# Side-chain substitutions in a minibinder against a Pedobacter hydrolase

A lone tryptophan sits on a strand of the target, a haloacid dehalogenase-like hydrolase from Pedobacter, near a helix bearing both hydrophobic and acidic side chains. The binder modelled against this site has 67 residues in three helices.

Target sequence: MKNSSLISKIKCIIFNLEELIQITGAKEGLKELELSYLVLSDSSKANIEEVLSKAGLTSFFTAQHIFSESGSFPDAAKSFGLQFSECAIVDTHEVGMELAKKGDFWIFERRNGTDKEGFENKGGLLFNDFDELRELIDLFNAEVDLETEKP

Starting binder sequence: RRRRRRLLRRANDLASAFAFASPRQAQLLMLVADELIEQMEEDGGLDDEDREFIERIQRRIEAYRNQ

Predicted structure:
């Protein structure tokens, strides 16, 4: 059965807080994209809420969606009943590559600076702004739908 | 041209990421990369450098599929 071989759609994005606040277009993109959103940081919950407030993102991350201090991406996914393969992780290269060893997370990395040789990379899925992140997730989920419909 | 280069970069990024993905994740990444390449070919206007780069991406995809 083709469904038994496969790949879940991305249903949730779990953001490192420091990366989230640097994504161009995040406020409008989060409003338009129909996914669940979680945020994770080593900071206290109060500090996370203050950072989100200054960035204008508070409405997207309620108390249950904030994972502070000793929180981890696997624990965040589990607390929402999500398989790791249903989660897109947005963090730095080093953190993403360590997470890839722990499970089937989709690893996204915000691209830093101009990449004049940008046809090669050796890491996670790169994006420059929220529009590109959204486009990648939409393409991914559309392809999952097509694979589940094939005879 | 800038849209073509952005799409090519995206396809390369997807095809390059399979080393860090499970086999099932890599299959989906490659299907998405193939779709992006097909869109660029349908849009037209690819120069010789673009075609050479697409061929490199496609060889990487084929090598993975034959594992």
């Amino acid at each position: 059965m083709k469904n038994s071989s496969l790949i879940s759609k991305i249903k949730c994005i779990i953001f490192n807080l420091e990366e989230l606040i640097q994504i161009t277009g995040a406020k409008e993109g989060l409003k338009e994209l129909e996914l669940s959103y979680l945020v994770l940081s080593d900071s206290s919950k109060a500090n996370i809420e203050e950072v989100l407030s200054k960035a204008g993102l508070t409405s997207f991350f309620t108390a249950q969606h904030i994972f502070s201090e000793s929180g981890s991406f696997p624990d965040a996914a589990k607390s929402f009943g999500l398989q790791f393969s249903e989660c897109a992780i947005v963090d730095t290269h080093e953190v993403g590559m360590e997470l890839a060893k722990k499970g089937d997370f989709w690893i996204f990395e915000r691209r830093n600076g101009t990449d004049k040789e940008g046809f090669e990379n050796k890491g996670g899925l790169l994006f420059n702004d929220f529009d590109e992140l959204r486009e990648l997730i939409d393409l991914f989920n559309a392809e999952v739908d097509l694979e589940t419909e094939k005879p | 041209r800038r849209r073509r280069r952005r799409l090519l970069r995206r396809a390369n990024d997807l095809a390059s990421a399979f080393a860090f993905a499970s086999p099932r994740q890599a299959q989906l990444l490659m299907l998405v990369a193939d779709e992006l390449i097909e869109q660029m070919e349908e849009d037209g206007g690819l120069d010789d450098e673009d075609r050479e780069f697409i061929e490199r991406i496609q060889r990487r995809i084929e090598a993975y599929r034959n594992q």

All structures are computed, and each outcome reflects a predicted assessment of the interface, not a measured affinity. Each mutant is compared with the template, the best design so far. Substitutions always belong to the binder, and residues numbered above 67 to the target.

## p.Arg5Phe + p.Ser16Thr + p.Phe20Asn

In binder helix 1, Arg5 has no steady partner, Ser16 grazes target Asn121, and Phe20 rests against Met97 and Gly123. The mutant scores level with the template, which is retained. Phe5 reaches Glu117 and Phe119 while Asn20 disengages, so gain and loss may cancel.

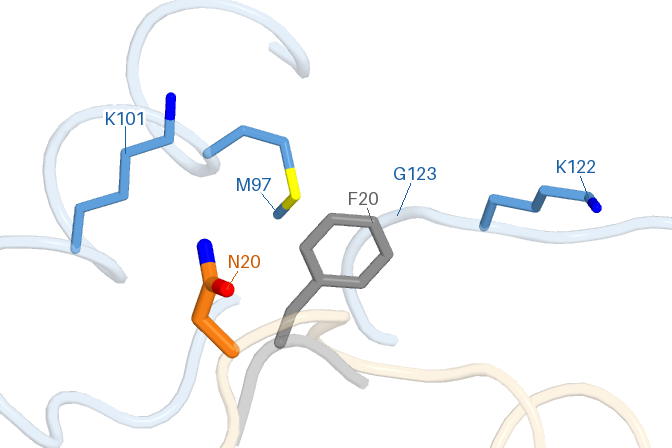
Substitution p.Phe20Asn, with the old side chain gray, the new one orange, and target Met97, Lys101, Lys122 and Gly123 blue. Each close-up shows one of several predicted models, with close polar atoms joined by dashes; the discussion ignores those that don't recur across predictions.

## p.Arg6Lys + p.Arg24Lys + p.Gln25Leu

Binder Arg6 pairs with Glu135. In helix 2, Arg24 contacts target Ser5 and Ile7, while Gln25 lies against Trp106 and hydrogen-bonds to the backbone of Asp104 and Phe105. Predicted affinity decreases sharply, and no reliable pose emerges. Leucine's inability to form those hydrogen bonds is a plausible cause.

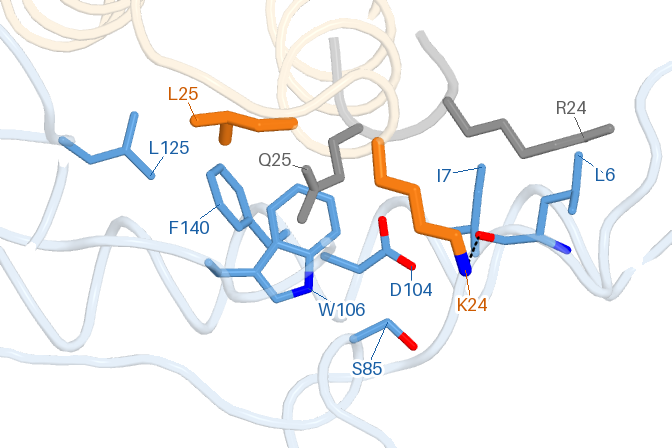
Substitutions p.Arg24Lys + p.Gln25Leu near target Ile7, Asp104 and Trp106.

## p.Phe20Gln + p.Gln25Phe + p.Leu31Tyr

Phe20 meets Met97, Gln25 bonds to the target backbone, and Leu31 lies along Glu143 and Glu147. This mutant scores far below the template and cannot be placed with confidence. Losing the Gln25 amide may again contribute.

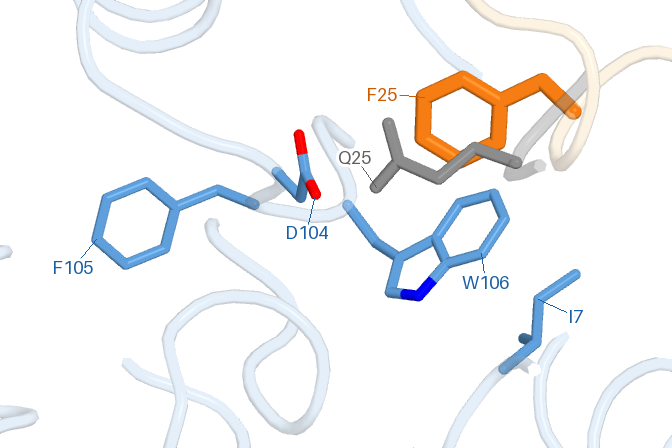
Substitution p.Gln25Phe, laid onto the earlier design's pose, with target Asp104, Phe105 and Trp106.

## p.Gln25Glu + p.Leu31Ala + p.Val32Pro

Along helix 2, Gln25 contacts Asp104, Leu31 contacts Glu147, and Val32 contacts Leu139 and Glu143. The mutant underperforms severely in silico, leaving its position uncertain. Glutamate could repel Asp104, and proline probably disrupts the helix.

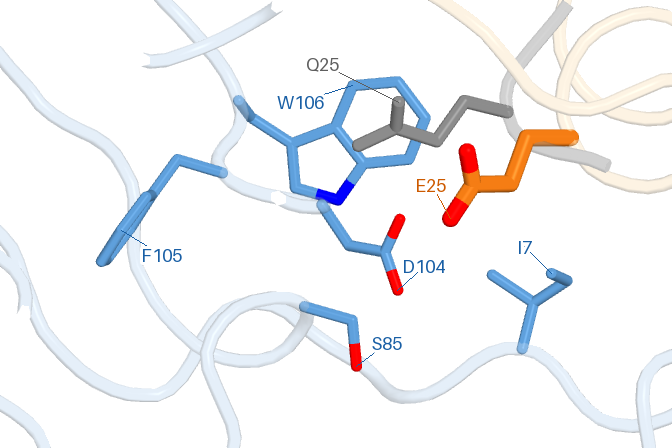
Substitution p.Gln25Glu beside target Ser85, Asp104 and Trp106.

## p.Arg5Leu + p.Arg10Glu + p.Leu29Tyr + p.Leu31Phe

Binder Arg5 is free, Arg10 pairs with Glu132 and Glu135, Leu29 touches Trp106 and Leu125, and Leu31 meets Glu143 and Glu147. Predicted affinity is essentially unchanged, and the template stays. The binder adopts a different pose, with Glu10 pairing with Arg111, Tyr29 making only light contact, and Phe31 reaching target Ile7, Phe140 and Val144. The shift obscures individual effects.

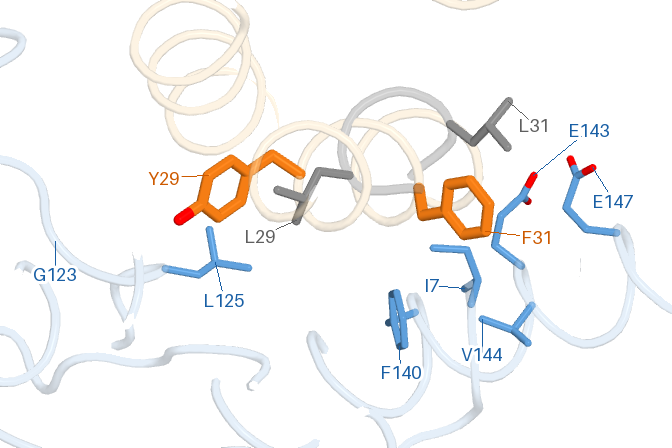
Substitutions p.Leu29Tyr + p.Leu31Phe with target Leu125, Phe140 and Val144.

## p.Leu28Ala

Leu28 of helix 2 nestles among target Ile7, Trp106, Phe140, Glu143 and Val144. The alanine mutant scores below the template and lacks a dependable pose. A methyl group is probably too small for this largely hydrophobic pocket.

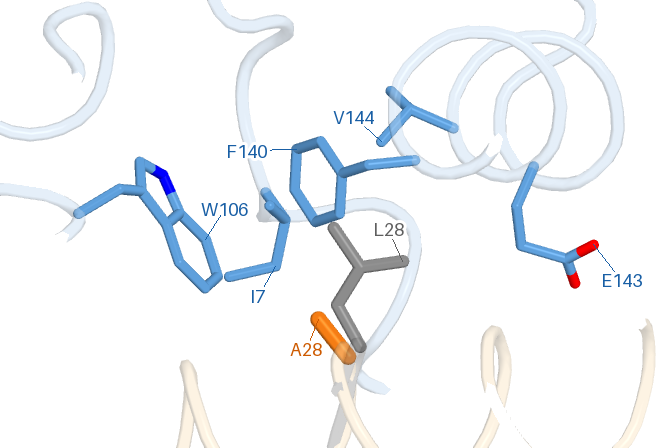
Substitution p.Leu28Ala amid target Ile7, Trp106 and Phe140.

## p.Arg6Asn + p.Gln25Ala + p.Leu31Glu + p.Leu36Met

The original residues contact Glu135, Asp104, Glu143 and Leu139, respectively. A large decrease in predicted affinity follows, with no trustworthy placement. Alanine cannot replace the Gln25 hydrogen bonds, and Glu31 may be repelled by the target's acidic helix.

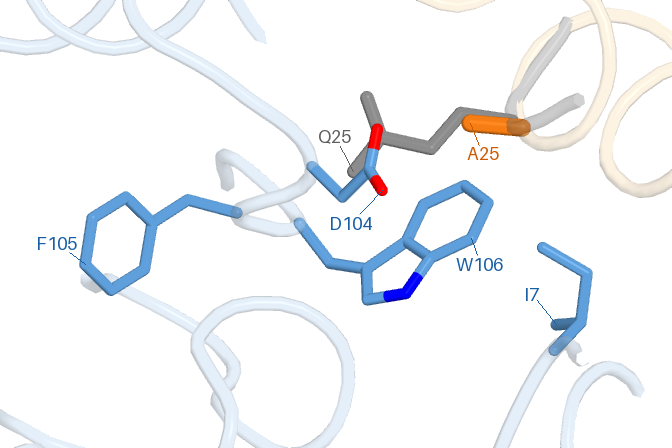
Substitution p.Gln25Ala facing target Asp104, Phe105 and Trp106.

## p.Leu8Tyr + p.Asp13Phe + p.Ala17Leu + p.Leu31Tyr

Leu8 has no regular partner, Asp13 pairs with Arg111, Ala17 sits against Leu125, and Leu31 flanks Glu143. The mutant falls far below the template, and its pose is unresolved. Bulky residues at 13 and 17 may hold helix 1 away from the target strand.

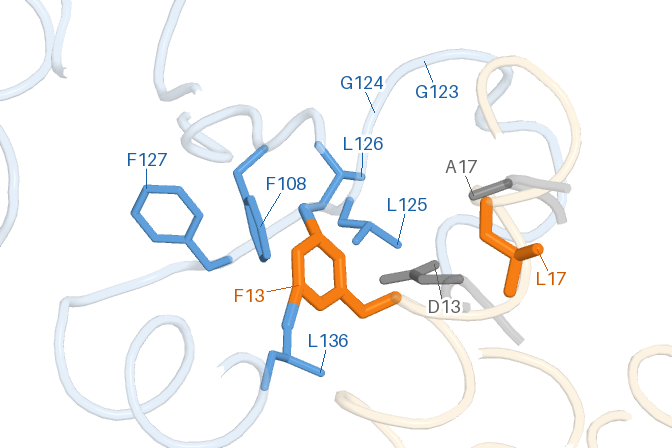
Substitutions p.Asp13Phe + p.Ala17Leu near target Gly124, Leu125 and Leu126.

## p.Asp13Thr + p.Phe20Tyr + p.Phe53Leu

Asp13 contacts Arg111 and Leu126, Phe20 covers Met97 and Gly123, and Phe53 of helix 3 touches Phe119. This mutant outperforms the template in silico and replaces it. Thr13 trades the Arg111 salt bridge for hydrogen bonds to the backbone of Gly124 and Leu126. Tyr20 keeps the ring's contacts, while Leu53 leaves the interface. A small hydroxyl-bearing side chain plausibly suits the strand edge, although its contribution is not isolated.

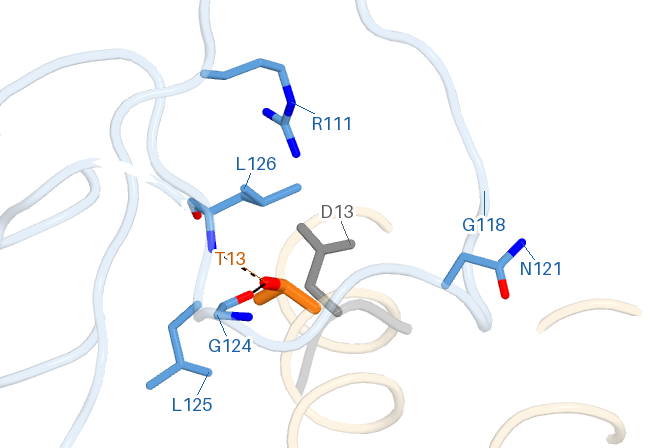
Substitution p.Asp13Thr with target Arg111, Gly124 and Leu126.

## p.Leu28Val

Leu28 still spans the pocket between Trp106 and Val144. With valine, predicted affinity decreases. Val28 retains target Ile7, Trp106 and Phe140 but loses Glu143 and Val144, suggesting that it is too short.

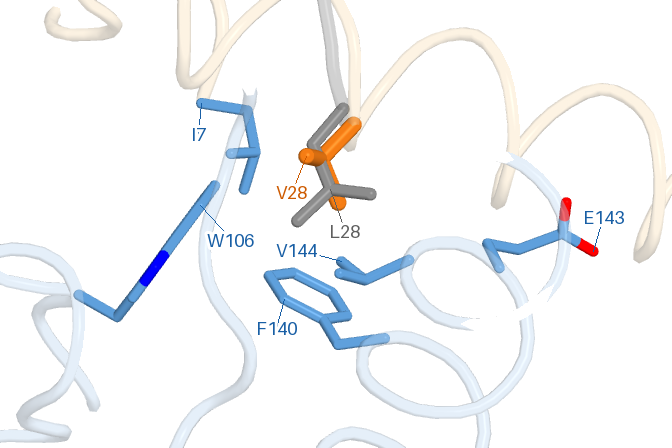
Substitution p.Leu28Val among target Trp106, Phe140, Glu143 and Val144.

## p.Arg24Phe + p.Leu28Phe + p.Arg60Lys

Binder Arg24 now touches target Leu6, Leu28 occupies its pocket, and Arg60 makes no lasting contact. The combination scores below the template. Phe24 spreads across target Ser5 to Ile7, but Phe28 loses Ile7, and salt bridges on helix 1 rearrange. The pocket may accommodate a rigid ring poorly.

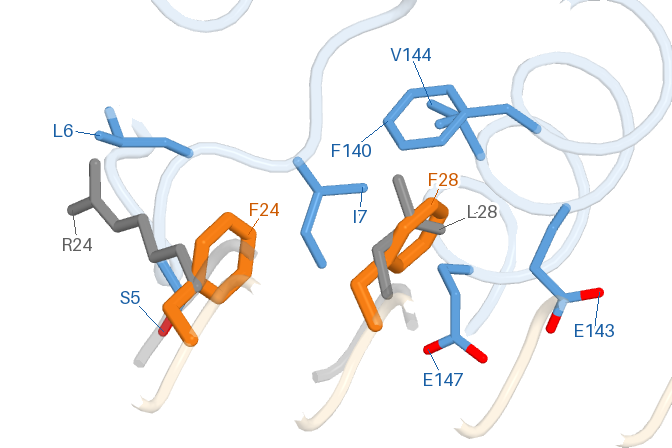
Substitutions p.Arg24Phe + p.Leu28Phe near target Leu6, Ile7 and Phe140.

## p.Asn12Gly

Asn12 of helix 1 leans on Phe119. The glycine mutant performs comparably in silico and is not carried forward. Gly12 only brushes the ring and Thr13 loses its bond to Gly124, so neither interaction appears essential.

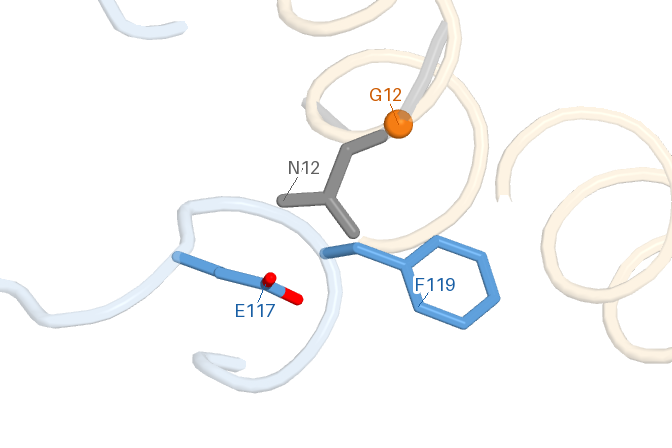
Substitution p.Asn12Gly beside target Glu117 and Phe119.

## p.Arg9Ala + p.Gln25Ser + p.Val32Ile

Arg9 pairs with Glu132, Gln25 bonds to the target backbone, and Val32 meets Leu139, Phe140 and Glu143. Predicted affinity decreases steeply, with no credible pose. Serine may be too short to substitute for glutamine, though the other changes could also matter.

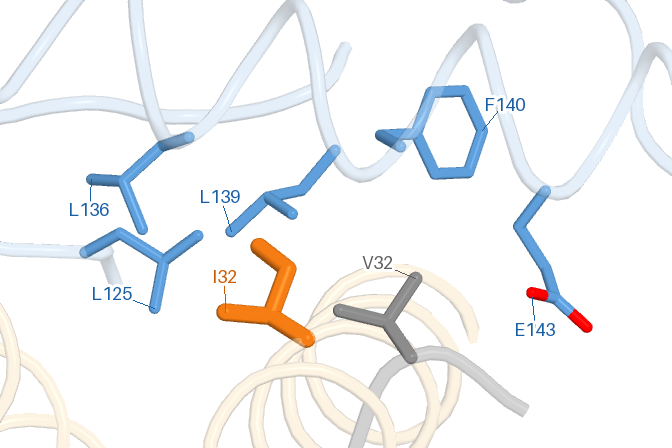
Substitution p.Val32Ile with target Leu139, Phe140 and Glu143.

## p.Arg6Lys + p.Asn12Phe + p.Gln25Arg

Binder Arg6 pairs with Glu135, Asn12 touches Phe119, and Gln25 engages Asp104 and Phe105. The mutant underperforms in silico. Arg25 preserves the backbone bonds and adds a salt bridge to Asp104, while Phe12 stays on Phe119. The cost may lie in the faint contacts of Lys6, or in packing lost at Leu139 and Phe140.

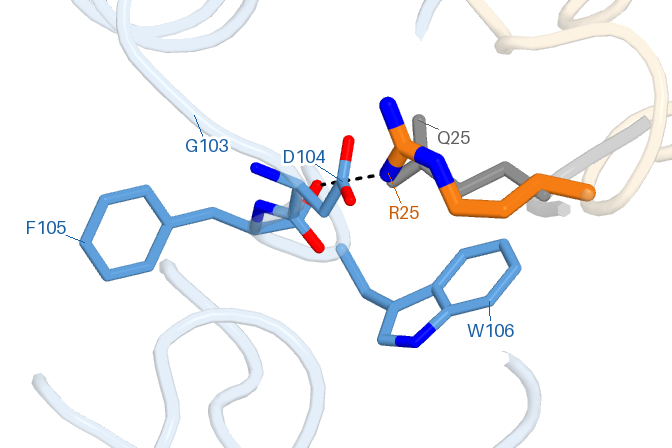
Substitution p.Gln25Arg beside target Asp104, Phe105 and Trp106.

## p.Arg10Met

Arg10 of helix 1 forms a salt bridge with Glu135 and rests on Leu136. The mutant scores far above the template and succeeds it. Met10 lies against Glu132, Glu135 and Leu136, and binder Ser16 gains a hydrogen bond to Asn121. Despite the surrounding acids, this position seems to favor nonpolar packing against the leucine and the glutamates' carbon stems.

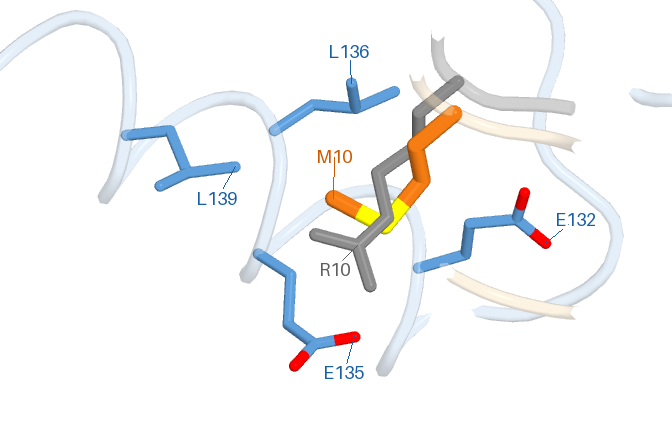
Substitution p.Arg10Met amid target Glu132, Glu135 and Leu136.

## p.Arg9Ile + p.Ala17Leu + p.Leu29Met

Arg9 pairs with Glu132, Ala17 touches Leu125, and Leu29 contacts Trp106, Leu125 and Phe140. Predicted affinity decreases greatly. Ile9 keeps Phe119 but forfeits the salt bridge, Met29 loses Leu125, and Leu17 extends to Gly123 and Gly124. Thr13 no longer bonds to Leu126, hinting that Leu17 crowds the strand.

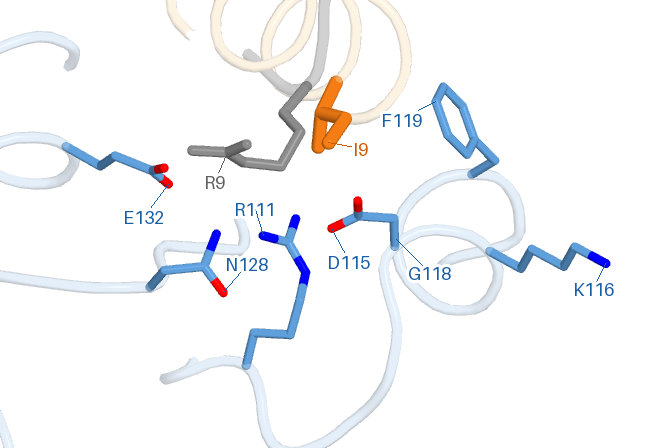
Substitution p.Arg9Ile near target Arg111, Phe119 and Glu132.

## p.Met10His + p.Asn12Val + p.Gln25Leu

Met10 covers Leu136, while Asn12 and Gln25 hydrogen-bond to the target backbone. The mutant scores far below the template and has no well-defined placement. Valine and leucine cannot supply these bonds, and histidine may pack less well than methionine.

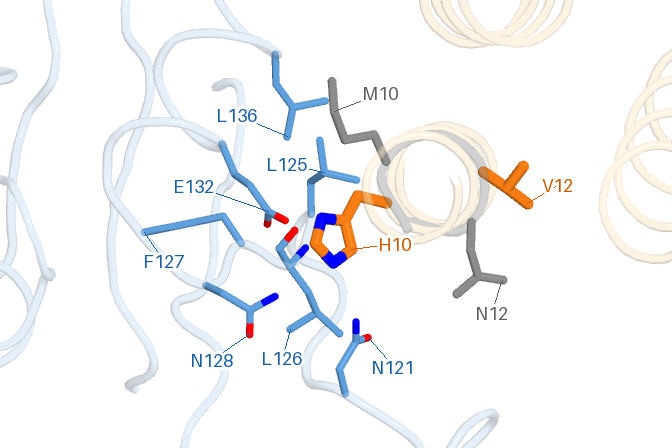
Substitutions p.Met10His + p.Asn12Val with target Asn121, Glu132 and Leu136.

## p.Asn12Glu + p.Leu28Ile + p.Leu29Met

Asn12 bonds to the Phe119 backbone, and both leucines contact Trp106 and Phe140. Predicted affinity increases, making this the template. Ile28 keeps all the pocket contacts, Glu12 touches Phe119 without the bond, and Met29 releases Leu125. Binder Arg56 and Ile57 now reach Phe119 as several helix 1 residues leave it, which may help, but the contacts single out no substitution.

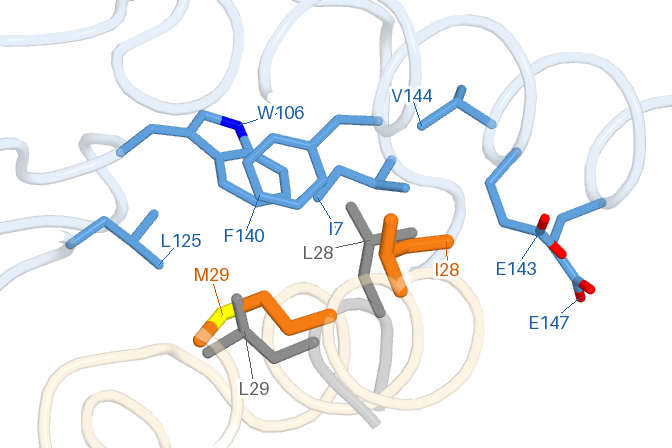
Substitutions p.Leu28Ile + p.Leu29Met among target Trp106, Leu125 and Phe140.

## p.Arg6Met + p.Leu14Ile + p.Glu35Lys + p.Glu42Arg

Binder Arg6 pairs with Glu135 but lies near Arg134, and Leu14 touches Leu125, Leu136 and Phe140. Glu35 faces the like-charged Glu143, while Glu42 has no stable partner. The mutant outperforms the template in silico and is carried forward. Met6 rests on Glu132 and Glu135, Ile14 keeps Leu136 and Phe140, Lys35 forms a salt bridge with Glu143, and Arg42 remains free. Relief of charge repulsion is a likely contributor.

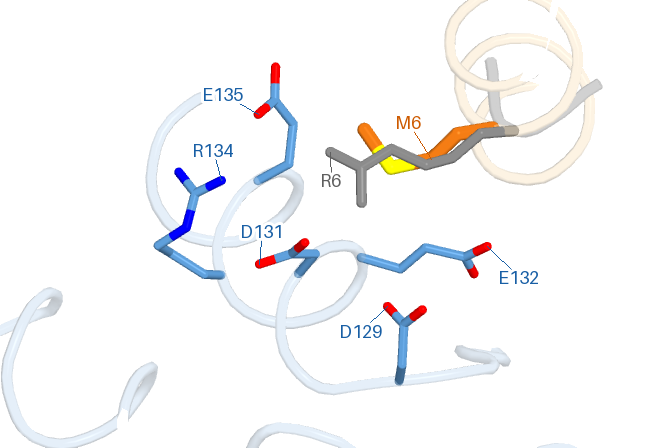
Substitution p.Arg6Met near target Glu132, Arg134 and Glu135.

## The resulting design and the target's preferences

This last mutant is the best overall, scoring far above the starting binder with a confidently predicted interface.

Final binder sequence: RRRRRMLLRMAETIASAFAYASPRQAQIMMLVADKLIEQMERDGGLDDEDRELIERIQRRIEAYRNQ

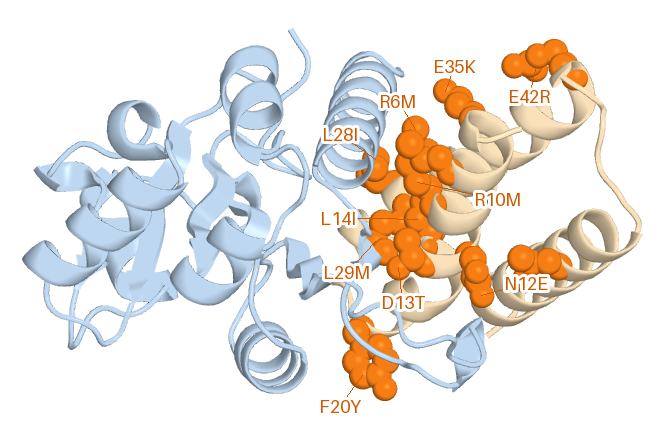
The final complex, with the target pale blue, the binder pale orange, and side chains that differ from the start as orange spheres.

The predictions favor a hydrophobic core in which binder positions 14, 28, 29 and 32 cover target Trp106, Leu136, Leu139 and Phe140. Position 28 suits leucine or isoleucine, whereas alanine and valine appear too small. Methionine at 10 provides the clearest individual gain.

Around this core, the models favor side chains that hydrogen-bond to the target backbone: Gln25 to Asp104, and Thr13 to Leu126. Every mutant replacing Gln25 scores lower, although always alongside other substitutions. The best design also has an aromatic residue at 20, helix 3 against Phe119, uncharged Met6, and Arg9 and Lys35 paired with Glu132 and Glu143. On the less certain evidence of combined substitutions, the predictions disfavor bulk at 13 and 17, proline at 32, and acidic side chains facing Glu143.